Student: The target is a DUF7344 domain-containing protein from Halovivax.

Target sequence: MEWHRFETTLARQQFAGDESIPSDVFDILSSEDARYTVYALAHDPDQTLSQLADFVVGFTAMRSGTITTPADHENVRIRLHHAVLPKLDAAGYVTYDRSSRTIEAAPRHDTVNAALGLAR

Starting binder: MSKVRRLFRLHRRFKRRVGPDDELAYELLYYALLAVFRADPRPEAEERVRRIRERVREDPEAARIADEVIEVIRA

The two are predicted to dock like this:
Amino acid sequence: MEWHRFETTLARQQFAGDESIPSDVFDILSSEDARYTVYALAHDPDQTLSQLADFVVGFTAMRSGTITTPADHENVRIRLHHAVLPKLDAAGYVTYDRSSRTIEAAPRHDTVNAALGLAR
Amino acid sequence: MSKVRRLFRLHRRFKRRVGPDDELAYELLYYALLAVFRADPRPEAEERVRRIRERVREDPEAARIADEVIEVIRA
Repeated sequence: MEWHRFETTLARQQFAGDESIPSDVFDILSSEDARYTVYALAHDPDQTLSQLADFVVGFTAMRSGTITTPADHENVRIRLHHAVLPKLDAAGYVTYDRSSRTIEAAPRHDTVNAALGLAR
Repeated sequence: MSKVRRLFRLHRRFKRRVGPDDELAYELLYYALLAVFRADPRPEAEERVRRIRERVREDPEAARIADEVIEVIRA
């Protein structure tokens, strides 16, 4: 249900040019990994890299119709660590501590979630 | 707590019981998410979780976690 609202909100911004979503966050959401990542972090912003990778791989598998493997999890972890999480950190959505591999909400977290239709 | 958050917390617990490299944990997650998010012709997804529950019946903690996943699916 929440996923539907999220997809609808992104489509509206792309189609109508509505600037309710910050452009730096919207640009990040062009990739599927980033979309699943933001959806997961809206549900639980306090995670480790490994826990977040389970979210992302799980949704990818469910949407693709193929069961994931531990190797798929490792590949997702690498992409999150090197690309997705640094971008979300720079955008002020989360704080990603590279040394401890932990994530927590940053000041823009709740406002961005609301703009994306992910707020409760 | 949302269904999504509950499923991933249960999945983390299940992984700890069966091992992080055990494909059974990822199979559980896959069918649990299908059951919660797809109201399409995958009616057997809950049944696949029950089969996983049977496969781990000799580990009471793993079986309990699978039962809790079924509860989330049905809620």

All structures and binding changes here are computed, not measured.

Say we engineer Asp21→Leu + Tyr30→Arg into the binder. Gain, loss, or no real change?

Tutor: A large predicted loss. Binder Tyr30, on helix 2, lies against target Ala61, Met62 and Gly65 through Ile67, while the binder's loop residue Asp21 grazes target Pro70. This candidate cannot be placed reliably, so its contacts offer no explanation.

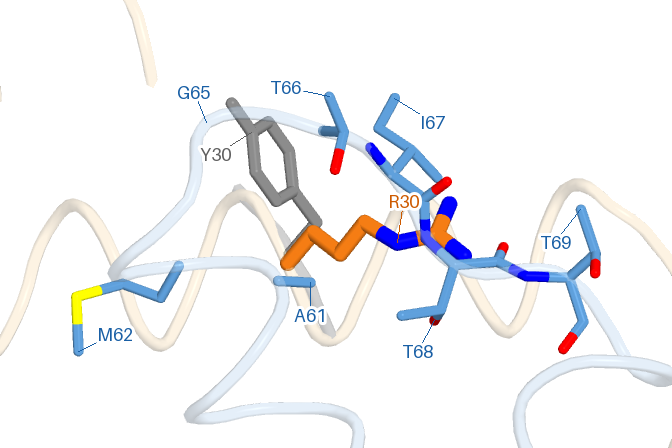
Tyr30→Arg overlaid on the earlier pose near target Ala61, Met62 and Ile67, with the old side chain gray, the new orange and target residues blue. Here and below, any dashes link polar atoms that lie close in one sampled model; the text counts only contacts that most of the models share.

Student: Gain, loss or no change from Val4→Phe + Tyr26→Arg?

Tutor: A predicted loss. On helix 1, binder Phe4 keeps target His43 but trades Phe55 for Tyr39. On helix 2, binder Arg26 gives up target His73 and hydrogen-bonds to Thr68's backbone. The lost packing may outweigh that bond.

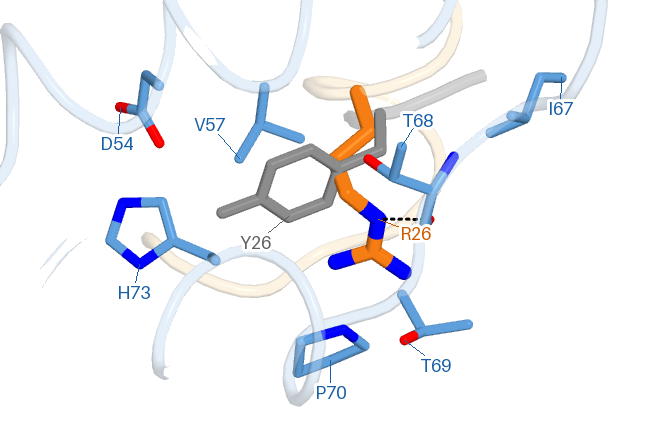
Tyr26→Arg near target Thr68, Pro70 and His73.

Student: What does Lys15→Arg + Phe37→Tyr do to affinity?

Tutor: Predicted affinity holds steady. Binder Arg15, on helix 1, preserves the salt bridge to target Asp54. Binder Tyr37, on helix 2, still meets target Phe59 and Met62, adding Met1. Both mutations are conservative, and we keep the starting design as the template.

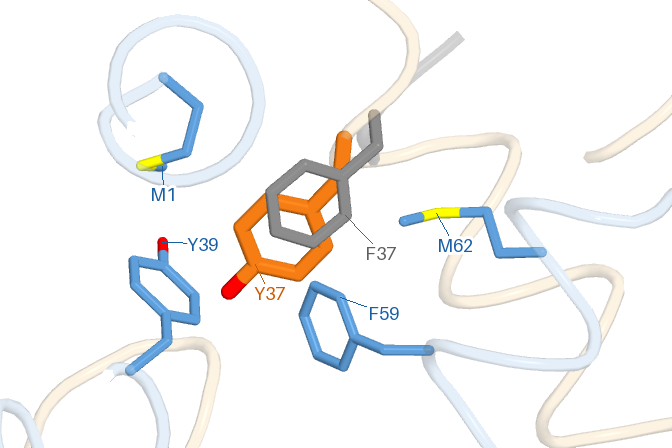
Phe37→Tyr near target Met1, Phe59 and Met62.

Student: Say we introduce Phe37→His + Ile65→Ala. Gain, loss, or no real change?

Tutor: A predicted gain, making this the template. Binder His37 keeps a ring against target Phe59 and Met62, and binder Leu33 now reaches that phenylalanine too. Binder position 65, on helix 4, has no lasting target contact either way. Neither mutation can be credited alone.

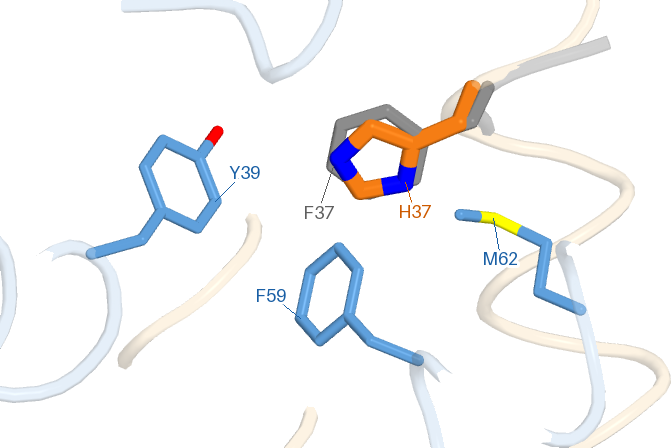
Phe37→His near target Tyr39, Phe59 and Met62.

Student: Gain, loss or no change from Phe8→Tyr + Leu34→Tyr?

Tutor: A large computed loss. Binder Tyr8, on helix 1, retains target Asp54, Phe55 and Phe59 and adds a hydrogen bond to Phe55's backbone. Binder position 34 only brushes target Met62, before and after. Burying a hydroxyl may be costly, and binder Arg5 loses its salt bridge to target Asp44.

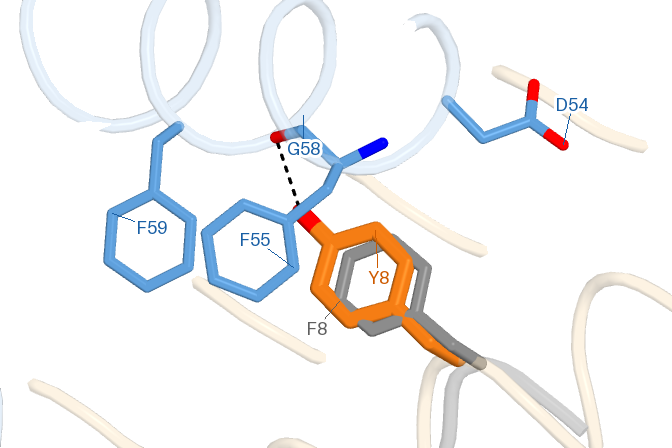
Phe8→Tyr near target Asp54, Phe55 and Phe59.

Student: What does Val4→Leu + Tyr30→Lys do to affinity?

Tutor: It lowers predicted affinity sharply. Binder Leu4 picks up target Tyr39 but leaves Phe55 and Phe59. Binder Lys30 only skims target Ala61, Met62 and Thr66, a patch the tyrosine covers well. Both helices seem less snugly seated.

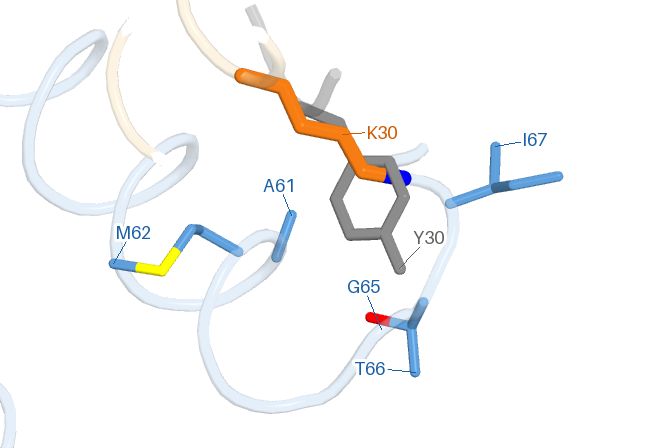
Tyr30→Lys near target Ala61, Met62 and Thr66.

Student: Say we make Phe8→Met + Lys15→Gln. Gain, loss, or no real change?

Tutor: A modelled gain, and both join the template. The binder's flexible Met8 keeps target Phe55, exchanging Asp54 and Phe59 for Ala40 and His43. Binder Gln15 replaces the salt bridge to target Asp54 with a hydrogen bond, and binder Arg12 gains one to target Gln47. Helix 1 may fit better overall.

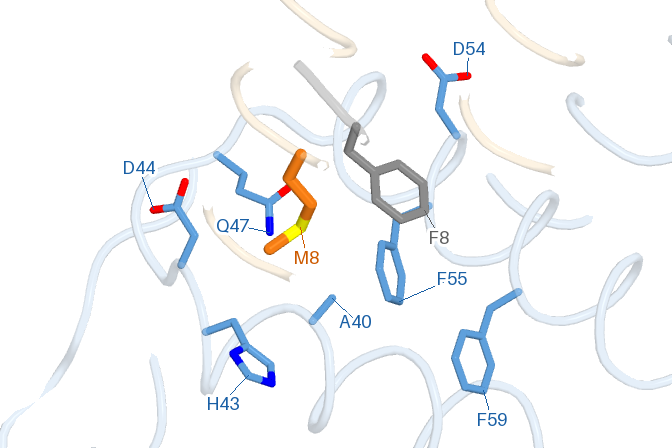
Phe8→Met near target Ala40, His43 and Phe55.

Student: Gain, loss or no change from Val4→Ile + Tyr30→Lys?

Tutor: A predicted gain, so this becomes the template. Binder Ile4, beta-branched like valine, preserves contact with target Tyr39, His43 and Phe55. Binder Lys30 takes over the tyrosine's packing against target Ala61 and Met62 and adds a hydrogen bond to Thr66's backbone. The same lysine fares badly alongside Leu4 in the earlier template, so context apparently matters.

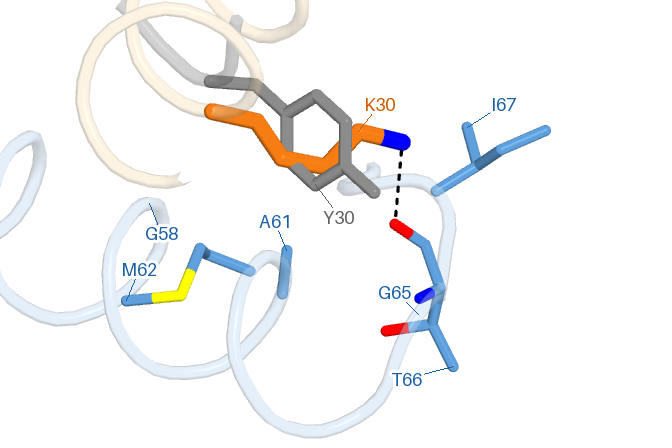
Tyr30→Lys near target Gly58, Ala61, Met62 and Thr66.

Student: What does His11→Gln + Ala25→Pro do to affinity?

Tutor: It is expected to fall steeply. Binder His11, on helix 1, rests against target Asp54, which glutamine hardly reaches. Binder position 25 stays off the target, but proline lacks a backbone hydrogen-bond donor and may distort helix 2.

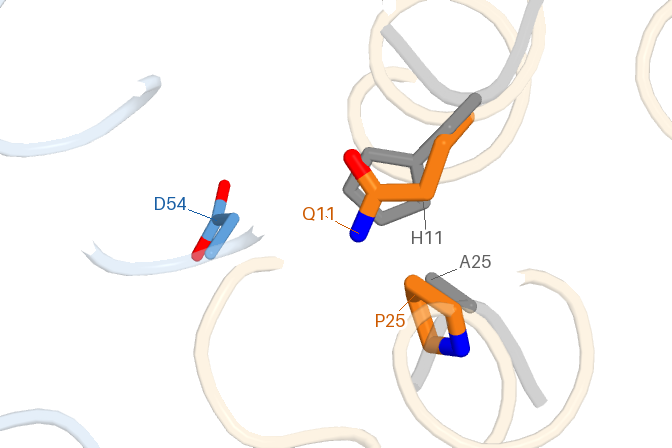
His11→Gln + Ala25→Pro, shown with target Asp54.

Student: Say we engineer in His11→Gln + Leu24→Ala. Gain, loss, or no real change?

Tutor: A large predicted loss. Contact with target Asp54 fades again, and binder Lys30 leaves target Met62. Binder position 24, on helix 2, makes no stable target contact, though shrinking it could loosen the fold.

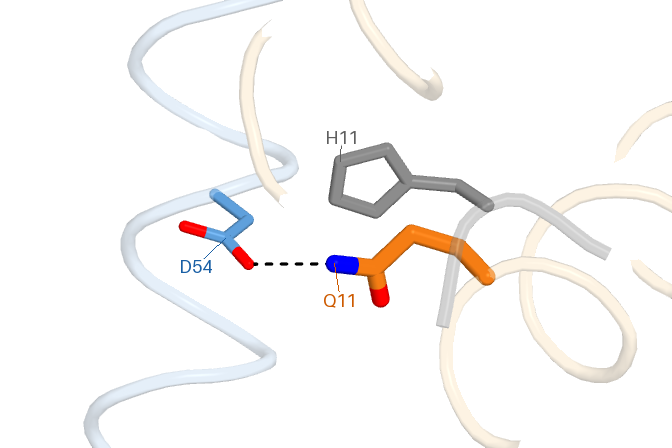
His11→Gln beside target Asp54.

Student: Gain, loss or no change from Gln15→Gly + Tyr26→His?

Tutor: A large modelled loss. Glycine removes binder Gln15's hydrogen bond to target Asp54 and may destabilize helix 1. Binder His26 bonds to that aspartate instead, keeping target His73 but leaving Thr68, which apparently does not compensate.

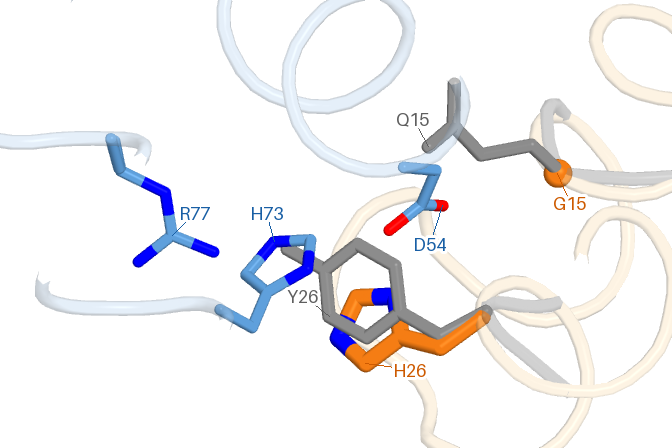
Gln15→Gly + Tyr26→His near target Asp54, His73 and Arg77, with the old binder overlaid on the new pose.

Student: What does Gln15→Lys + Glu58→Gly do to affinity?

Tutor: It lowers computed affinity greatly. Binder Lys15 restores the salt bridge to target Asp54, but binder Arg12 loses hold of target Gln47. Binder position 58 is in a loop off the interface, so any effect there is probably indirect.

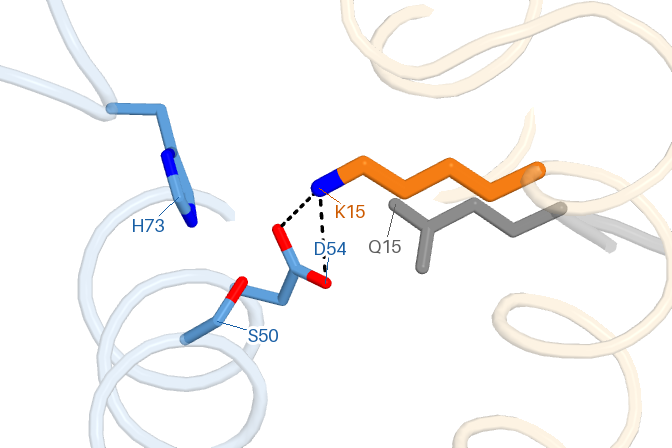
Gln15→Lys near target Ser50, Asp54 and His73.

Student: Say we try His11→Gln + Ala35→Gly. Gain, loss, or no real change?

Tutor: A large predicted loss. Binder Gln11 again scarcely meets target Asp54. Binder position 35 stays clear of the target, but glycine could weaken helix 2. The repeated losses suggest His11 matters, although each partner mutation could itself harm the fold.

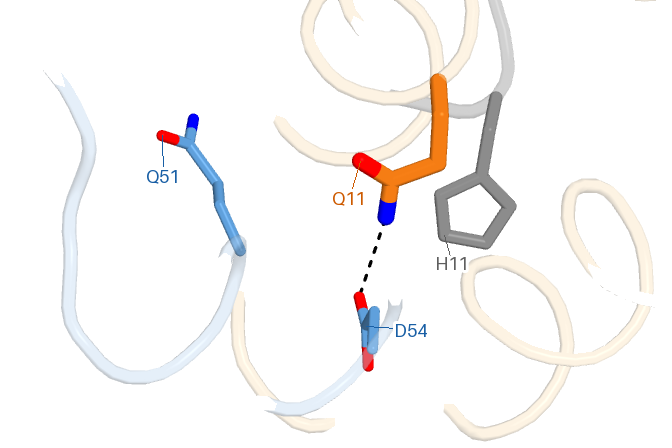
His11→Gln near target Gln51 and Asp54.

Student: Gain, loss or no change from Gln15→Lys + Asp22→Ser?

Tutor: A large computed loss. Binder Lys15 again swaps a hydrogen bond for a salt bridge with target Asp54, and binder loop position 22 has no persistent contact either way. The contacts don't explain the drop, though both returns to lysine accompany losses.

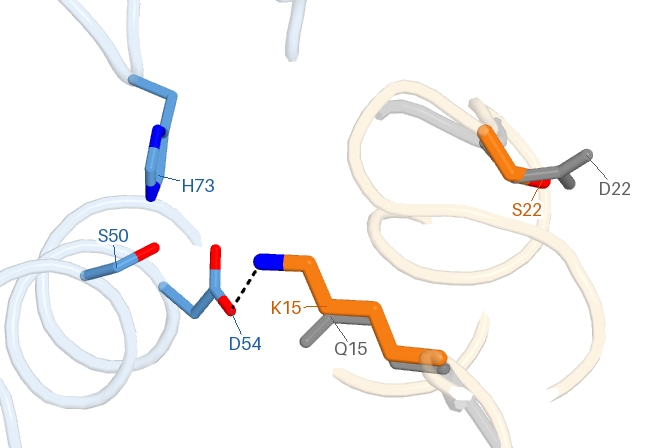
Gln15→Lys + Asp22→Ser, shown with target Ser50, Asp54 and His73.

Student: What does Leu29→Val + His37→Asn do to affinity?

Tutor: It lowers predicted affinity sharply. In the template, binder His37 nestles among target Trp3, Tyr39, Phe59 and Met62, hydrogen-bonding to Tyr39. Asparagine keeps only Met62. Binder Val29, on helix 2, meets target Asp54 and Phe55 more fully than leucine, but the whole binder shifts, perhaps for lack of the anchoring ring.

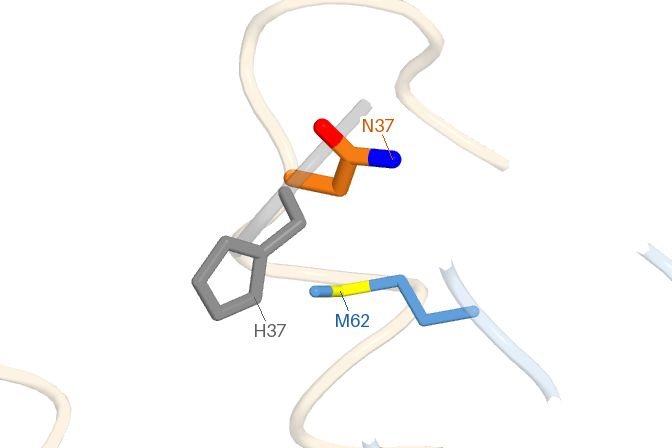
His37→Asn near target Met62, with the old binder overlaid on the new pose.

Student: Say we introduce Arg12→Pro + Asp21→Glu. Gain, loss, or no real change?

Tutor: A large predicted loss. In the template, binder Arg12 forms a salt bridge with target Asp44 and a hydrogen bond with Gln47, while binder Asp21 touches target Pro70. No trustworthy arrangement emerges for this candidate. Proline removes the arginine's charge and probably disrupts helix 1.

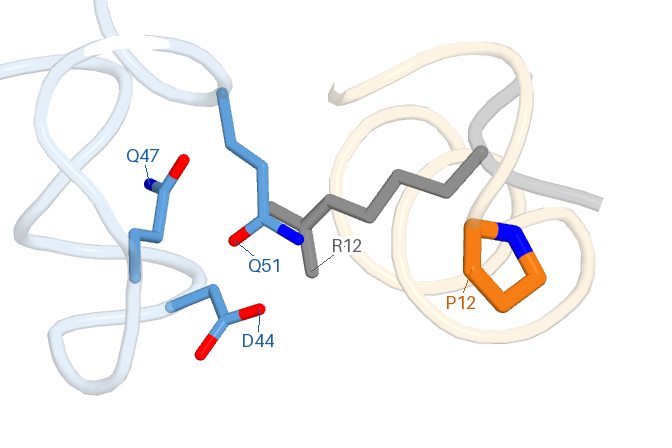
Arg12→Pro overlaid on the earlier pose near target Asp44, Gln47 and Gln51.

Student: Which design comes out best?

Tutor: The one carrying Val4→Ile + Phe8→Met + Lys15→Gln + Tyr30→Lys + Phe37→His + Ile65→Ala. It is predicted to bind far better than the start, with a confidently modelled interface.

Final binder: MSKIRRLMRLHRRFQRRVGPDDELAYELLKYALLAVHRADPRPEAEERVRRIRERVREDPEAARAADEVIEVIRA

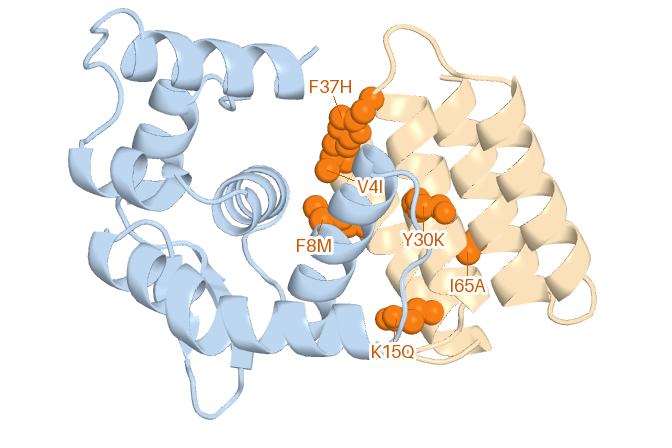
The final complex, with the target pale blue, the binder pale orange and the mutated side chains as orange spheres.

Student: So what does this target want from a binder?

Tutor: On helix 1, the predictions favor hydrophobic Ile4 and Met8 against target Phe55, and Arg9 and Arg12 pairing with target Asp44. At target Asp54, they favor the binder's His11 ring and neutral Gln15.

On helix 2, they favor aromatic Tyr26 by target His73, a long Lys30 lying across target Ala61 and Met62, and Leu33 over target Gly58 and its hydrophobic neighbors. Binder His37 supplies a ring that both fits among the target's aromatics and hydrogen-bonds to its Tyr39.

Because the mutations come in pairs, these preferences are inferences. The predictions argue against losing position 4's contact with target Phe55, putting tyrosine at binder position 8, removing the rings at 11, 26 or 37, returning to lysine at 15, and placing proline or glycine in either interface helix.